Our target is a bacterial VapC family toxin, from a type II toxin-antitoxin system.

Target sequence: MSGKILLDTNAVIYALNGGLILPSADYSISIITEIELFSYSKLTDFERDNIKKLLSHFKILNISEEIKDMPIEIRKNYGIKLPDSIICATALVNDSILISNDKQLSKIDGLSVLSLENFLNE

Our starting design is a helical minibinder of 91 residues: DEERRLAREAYRKFREIAALPSDEDRERAYRDFARRYLRRFARLSERTLFRIMDYLMALFDEDDDDELALFGQFVFFRFLRDIREYRRRRQ

This is the structural model for those sequences.
Amino acid sequence: MSGKILLDTNAVIYALNGGLILPSADYSISIITEIELFSYSKLTDFERDNIKKLLSHFKILNISEEIKDMPIEIRKNYGIKLPDSIICATALVNDSILISNDKQLSKIDGLSVLSLENFLNE
Amino acid sequence: DEERRLAREAYRKFREIAALPSDEDRERAYRDFARRYLRRFARLSERTLFRIMDYLMALFDEDDDDELALFGQFVFFRFLRDIREYRRRRQ
Repeated sequence: MSGKILLDTNAVIYALNGGLILPSADYSISIITEIELFSYSKLTDFERDNIKKLLSHFKILNISEEIKDMPIEIRKNYGIKLPDSIICATALVNDSILISNDKQLSKIDGLSVLSLENFLNE
Repeated sequence: DEERRLAREAYRKFREIAALPSDEDRERAYRDFARRYLRRFARLSERTLFRIMDYLMALFDEDDDDELALFGQFVFFRFLRDIREYRRRRQ
């Protein structure tokens, strides 16, 4: 396995509950995913600690000026909701394969998308 | 079409669980859901379970309620873990 892997929020939640059998890779997430996870109101103390432990192994990628411009284009051209457009832009800027089950994202030019199922089984 | 029907059924149940006022009530309701549905879902292939997950997530996205969508994701992936545990014990 080579290359950078960016996980969407759904994929991170799977890793938290699936017993973390992830292939060896350079894992990252968007800052948006971190915000979404920790802002969840029904998060238990146990879940919060598990998220902290898991995320300590990932690079957390901030919104750069280049990332800001790309979500604008993605939203206009594909009608993607703002959080997802930022996640997609983050993957593009960082030359990462995005792990996501959202089939709508595969239409975005230049974006490499791999479903969670395929990533885990291949 | 069966996959969509199961996803809609899980969606309705997860919404009911999410609406409960306490962690204890939600935990009890989850266990009741799992007890009722576990065997039925455990007969399905991994591909089918991920397709159900996709439909379920789409239903939560239509709700325009980010908290509910996160709840749905946490609960369904917990359920997938329980399905795998159930299958392993029947080996």

The site spans two helical stretches of the target, one carrying N10, I13, Y14 and N17, the other running through E36 and L37 into a loop with Y40, S41 and K42. Target L116 and E117 adjoin it. The binder meets this surface mainly with helix 4, helped by helix 3.

The structures and binding effects we discuss are all computed predictions, and none has been measured. We compare each mutant with the current lead, the best design up to that point.

## Mutant 1

With A18N and E67D, the binder is predicted to bind more tightly. Position 18 only grazes target K42, before and after. The shorter acid at 67, on helix 4, still lies against target Y40 and hydrogen-bonds to the side chain and backbone of S41. These contacts don't explain the gain, but both edits carry forward.

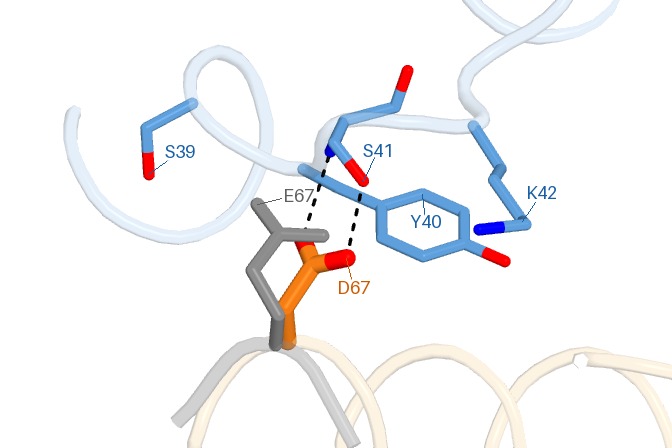
E67D near target S39, Y40, S41 and K42, with the old side chain gray, the new one orange and target residues blue. Throughout, dashed lines are the polar contacts of just the one model drawn; the text counts only contacts that most of the models share.

## Mutant 2

Next come R26Q and R84I, and predicted binding is weaker. No reliable pose emerges, so we reason from the old contacts. Glutamine removes a positive charge beside target K42, which might help, but isoleucine cannot make R84's hydrogen bonds to target Y14 and the G19 backbone. Either edit could be responsible.

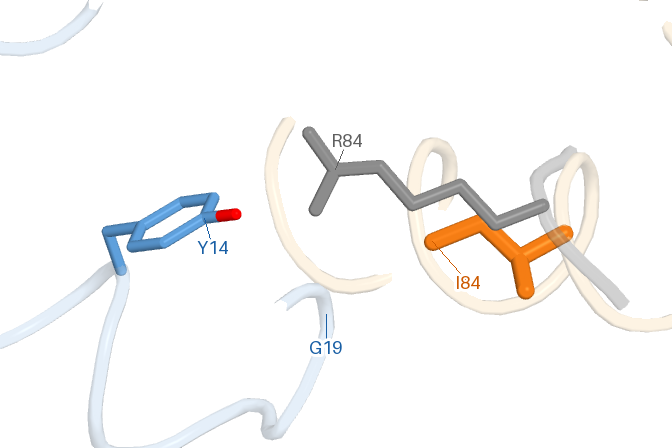
R84I with target Y14 and G19.

## Mutant 3

D23S and L70M leave predicted binding about the same. Serine gives up a faint contact with target T44. Methionine, longer and more flexible than leucine, reaches beyond target Y40 to T9, I13 and L37. That wider reach brings no net gain here, and the current lead stays.

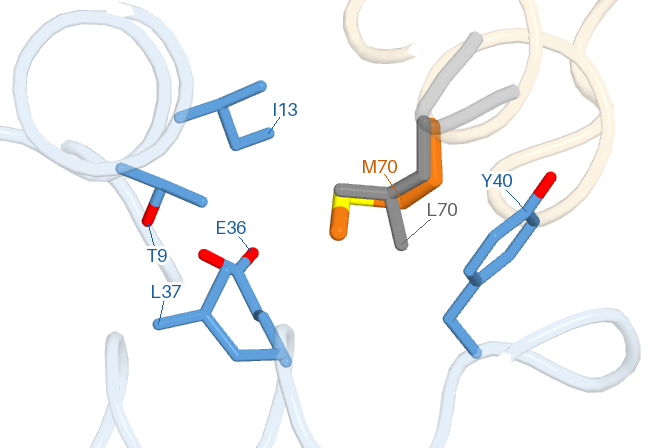
L70M among target T9, I13, E36, L37 and Y40.

## Mutant 4

Combining N18L, M53Y, F71L and R78A makes predicted binding far weaker, and the pose becomes uncertain. Binder F71 had rested against target Y40, while the other three only brushed the target. Losing that ring may matter, as may the bulk of tyrosine near target N10, but we cannot separate them.

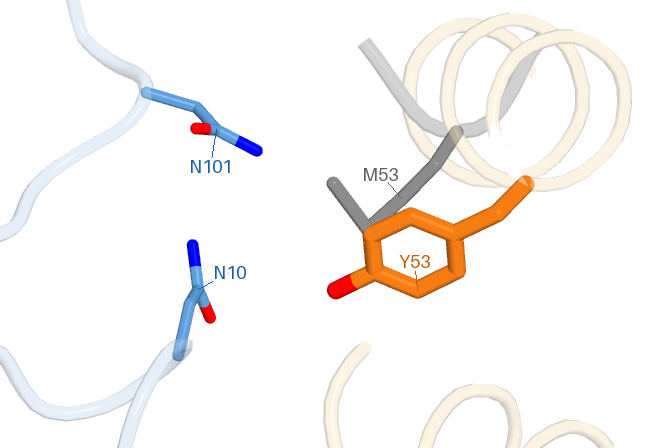
M53Y with target N10 and N101.

## Mutant 5

The mutant carrying D67L and Q73Y is predicted to bind more weakly. Binder D67 had hydrogen-bonded to target S41, and binder Q73 to target N10. Now the pose changes: leucine meets target I72, and tyrosine meets target L82 and I86. The old polar contacts plausibly helped position helix 4.

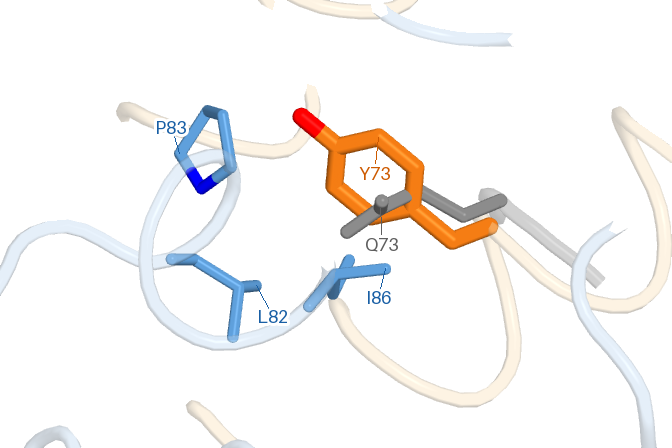
Q73Y near target L82, P83 and I86, with the old binder laid onto the new pose.

## Mutant 6

Pair M57W with Q73Y, and predicted binding is much weaker. Both old side chains lay by target N10, so two large rings may crowd that spot. Without a dependable pose, this remains a guess.

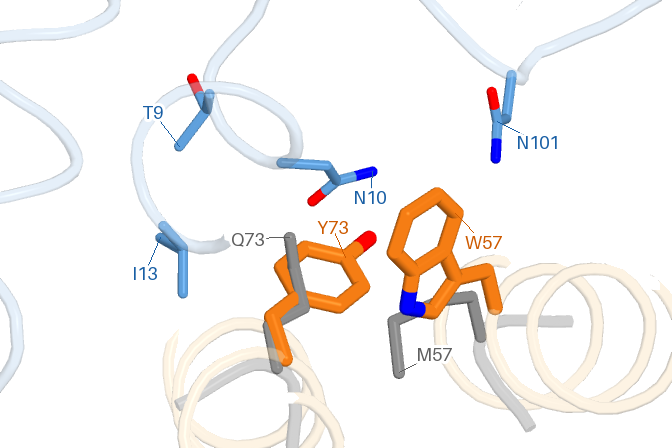
Q73Y and M57W with target T9, N10, I13 and N101.

## Mutant 7

D23E alone leaves predicted binding essentially unchanged. The longer acid on helix 2 makes fuller contact with target T44, and binder R81 reaches target G18. Extra contact at this edge seems to count for little, and we keep the current lead.

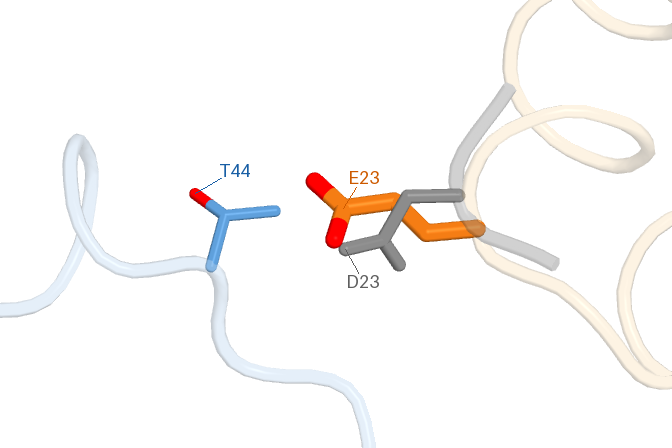
D23E beside target T44.

## Mutant 8

With G72A, predicted binding is stronger. Neither residue has a lasting contact with the target, but alanine favors a helix more than glycine does, so it may steady helix 4. Elsewhere, binder D64 gains a salt bridge to target K81, while some contacts with target Y14, N17 and N101 drop away. This becomes the current lead.

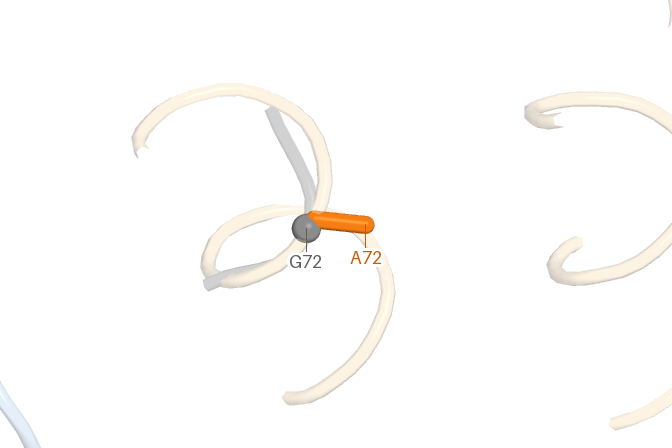
G72A, with no target residue close enough to draw.

## Mutant 9

The L70V mutant is predicted to bind more weakly. Both side chains touch target Y40, but valine is shorter and branches near the backbone, so it may fill the space less well and suit the helix less. Contacts also shift elsewhere, with binder N18 losing a hydrogen bond to target K42.

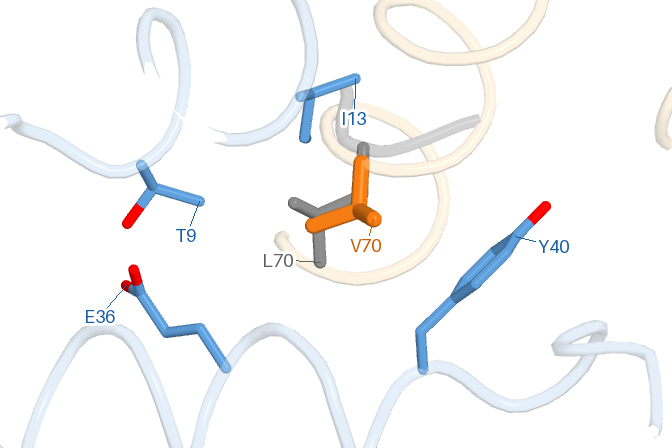
L70V among target T9, I13, E36 and Y40.

## Mutant 10

R26Q with F74M gives far weaker predicted binding and no trustworthy pose. Binder F74 had lain among target I13, L16, Y40 and E47, a largely nonpolar patch that methionine might fill less well. But R26Q, beside target K42, was also in mutant 2, so we cannot single out position 74.

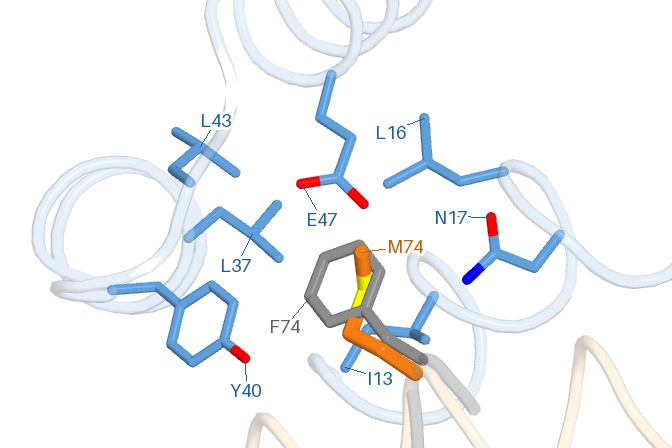
F74M with target I13, L16, L37, Y40, L43 and E47.

## Mutant 11

Now take D64S, L70I, Q73E and F74H: predicted binding is much weaker, and the binder cannot be placed reliably. Serine cannot keep the salt bridge to target K81. The other edits alter the shape against target Y40 and bring polar groups toward target I13, which probably prefers nonpolar neighbors.

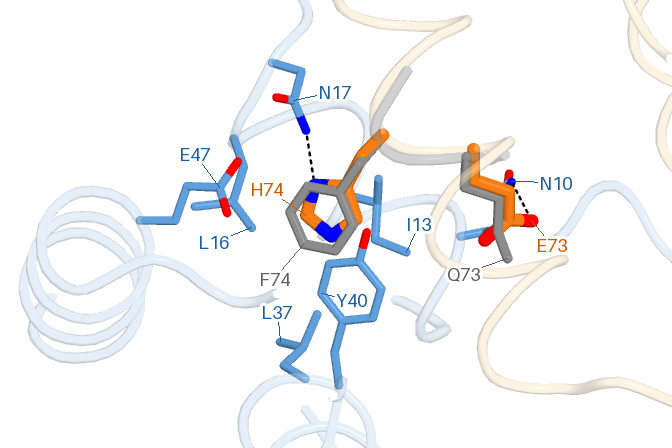
F74H and Q73E near target N10, I13, L16, L37 and Y40.

## Mutant 12

With E46R, D61E, L70M and Q73R, the binder is predicted to bind more tightly. Two helix 3 positions now engage: R46 touches target L120 and hydrogen-bonds to target N121, while the longer acid E61 forms a salt bridge with target K81.

On helix 4, M70 spreads across target T9, E36 and Y40, and R73 preserves the hydrogen bond to target N10. Binder R84 loses its hydrogen bond to target Y14. Longer reach may be the common benefit, though no edit is isolated. All four carry forward.

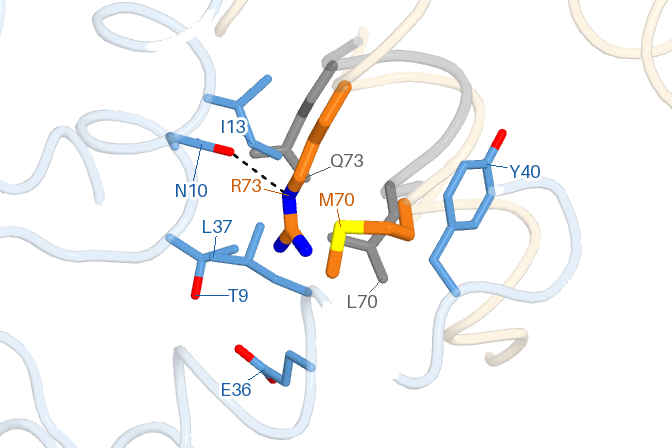
L70M and Q73R with target T9, N10, I13, E36, L37 and Y40.

## Mutant 13

A34L and M53F make predicted binding stronger. Position 34, on helix 2, stays off the interface, while position 53 trades contact with target N101 for target N10. The ring may fit well against that amide, or leucine may firm up the binder's fold. Both join the current lead.

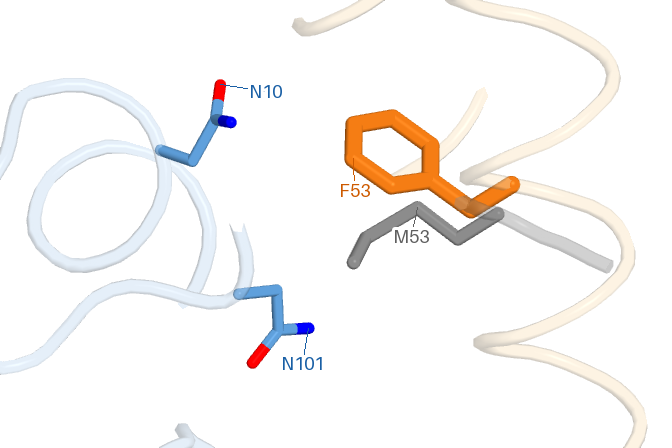
M53F with target N10 and N101.

## Mutant 14

After F60I and R90Q, predicted binding is about the same. Neither position holds a contact with the target, before or after. Binder D67 swaps part of its contact with target S41 for a salt bridge to target K42, among other shifts that may cancel out. Neither edit is kept.

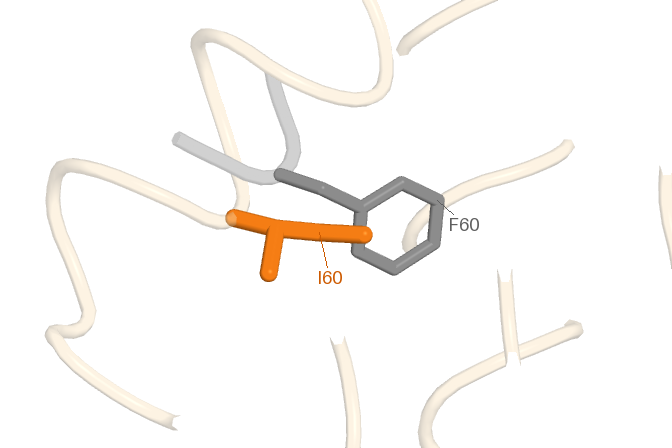
F60I, with no target residue near enough to show.

## Mutant 15

For F50D, predicted binding is weaker. This helix 3 ring had nestled against target Y14, L116 and E117, and aspartate loses all of that. A small acid is probably a poor match for nonpolar surface with another acid beside it.

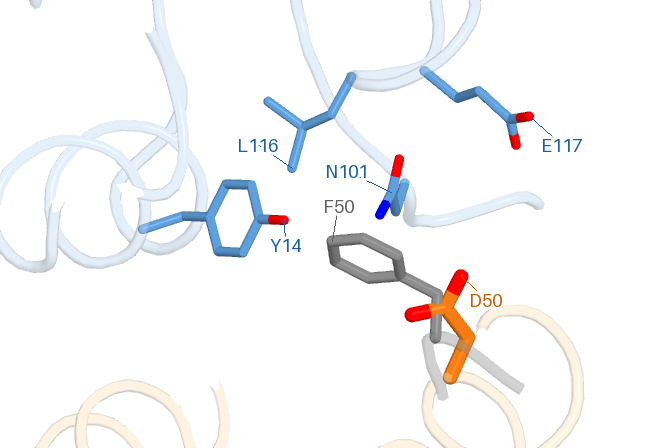
F50D with target Y14, N101, L116 and E117.

## Mutant 16

A binder with R46E, M70F, F71L and E85R is predicted to bind far more weakly, with no clear pose. In the current lead, R46 forms a salt bridge with target E122, so reversing its charge could cause repulsion. The edits at 70 and 71 also reshape the surface facing target Y40, leaving the cause open.

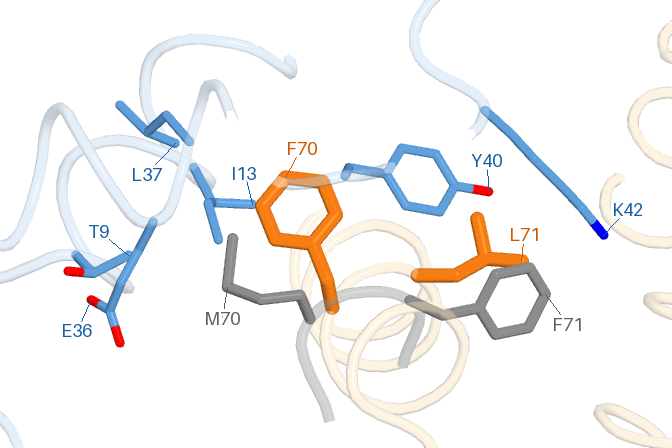
M70F and F71L near target T9, E36, Y40 and K42.

## Mutant 17

F74L on its own leaves predicted binding roughly level. Leucine keeps target I13 and Y40 but lets go of L37 and L43. An aromatic ring therefore seems dispensable here, although the current lead retains it.

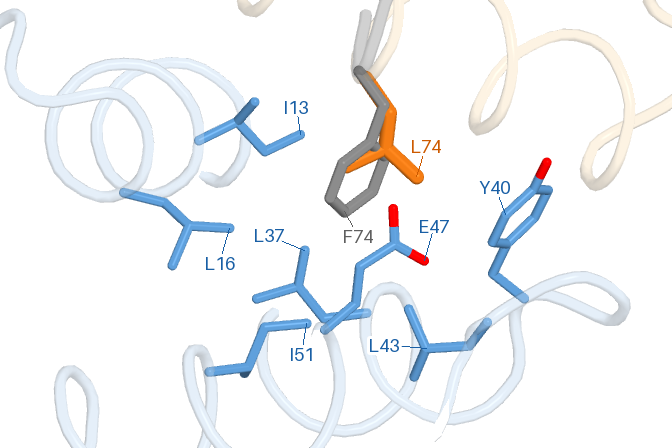
F74L among target I13, L37, Y40 and L43.

## Mutant 18

I17M, N18D, D64G and F77Q make predicted binding far weaker. Binder M17 stays off the target, and D18 actually gains a salt bridge to target K42. Glutamine at 77 still meets target I13 and Y14, but offers them a polar amide in place of a ring. That could be costly, as could a looser binder loop with glycine at 64.

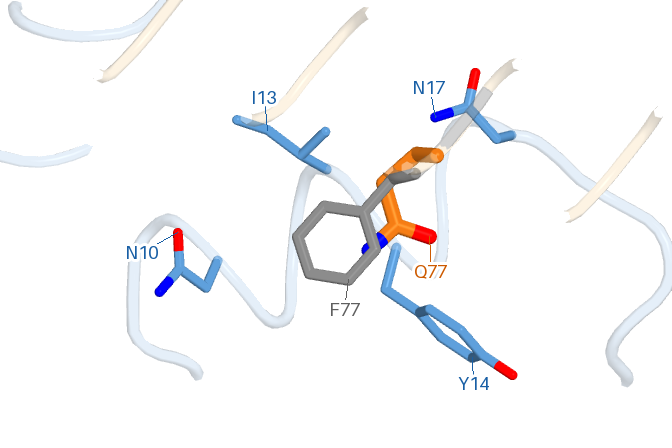
F77Q with target N10, I13, Y14 and N17.

## Mutant 19

With F50M and F74L, the binder is predicted to bind more weakly. Leucine makes the same contacts as in mutant 17, where it was tolerated, so suspicion falls on F50M. Methionine only skims target N101 and L116, losing the ring's contact with Y14 and E117.

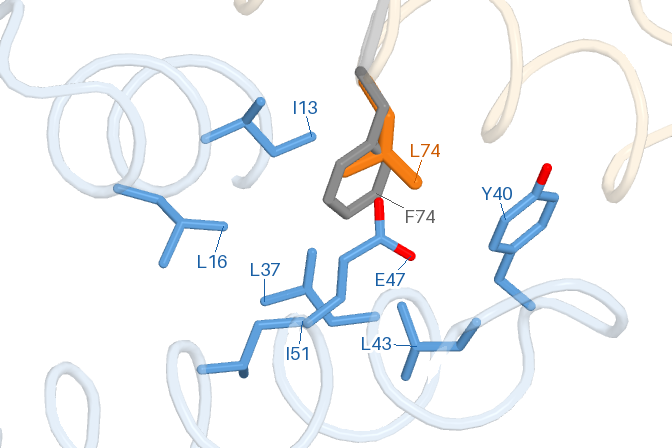
F74L with target I13, L16, L37, Y40 and L43.

## The overall picture

Mutant 13 is our best design, predicted to bind far more tightly than the start, with a confidently modelled interface. It carries A18N, A34L, E46R, M53F, D61E, E67D, L70M, G72A and Q73R.

Final sequence: DEERRLAREAYRKFREINALPSDEDRERAYRDFLRRYLRRFARLSRRTLFRIFDYLMALFEEDDDDDLAMFARFVFFRFLRDIREYRRRRQ

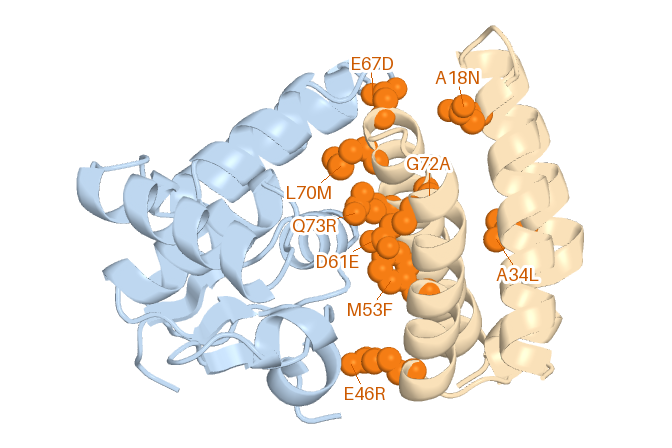
The final complex, with the target pale blue, the binder pale orange and side chains that differ from the start as orange spheres.

So what does this target want? The predictions favor a nonpolar face on binder helix 4, with M70, F71, F74 and F77 covering the region around target I13, Y14 and Y40. Leucine or methionine serves at 70, and phenylalanine or leucine at 74. On helix 3, they favor phenylalanine at 50, against target Y14 and L116, and possibly at 53. Alanine is preferred to glycine at 72, even without touching the target.

Around that core, the favored designs supply polar partners: D67 for target S41, glutamine or arginine at 73 for target N10, R81 and R84 around target N17, and R46 for target E122. These assignments are less certain, since they rest on contacts and combined edits.

The predictions argue against valine at 70 and against aspartate or methionine at 50. More tentatively, they discourage polar residues at 74 and 77, leucine at 71, tyrosine at 73, and removing the hydrogen bonds at 67 and 84.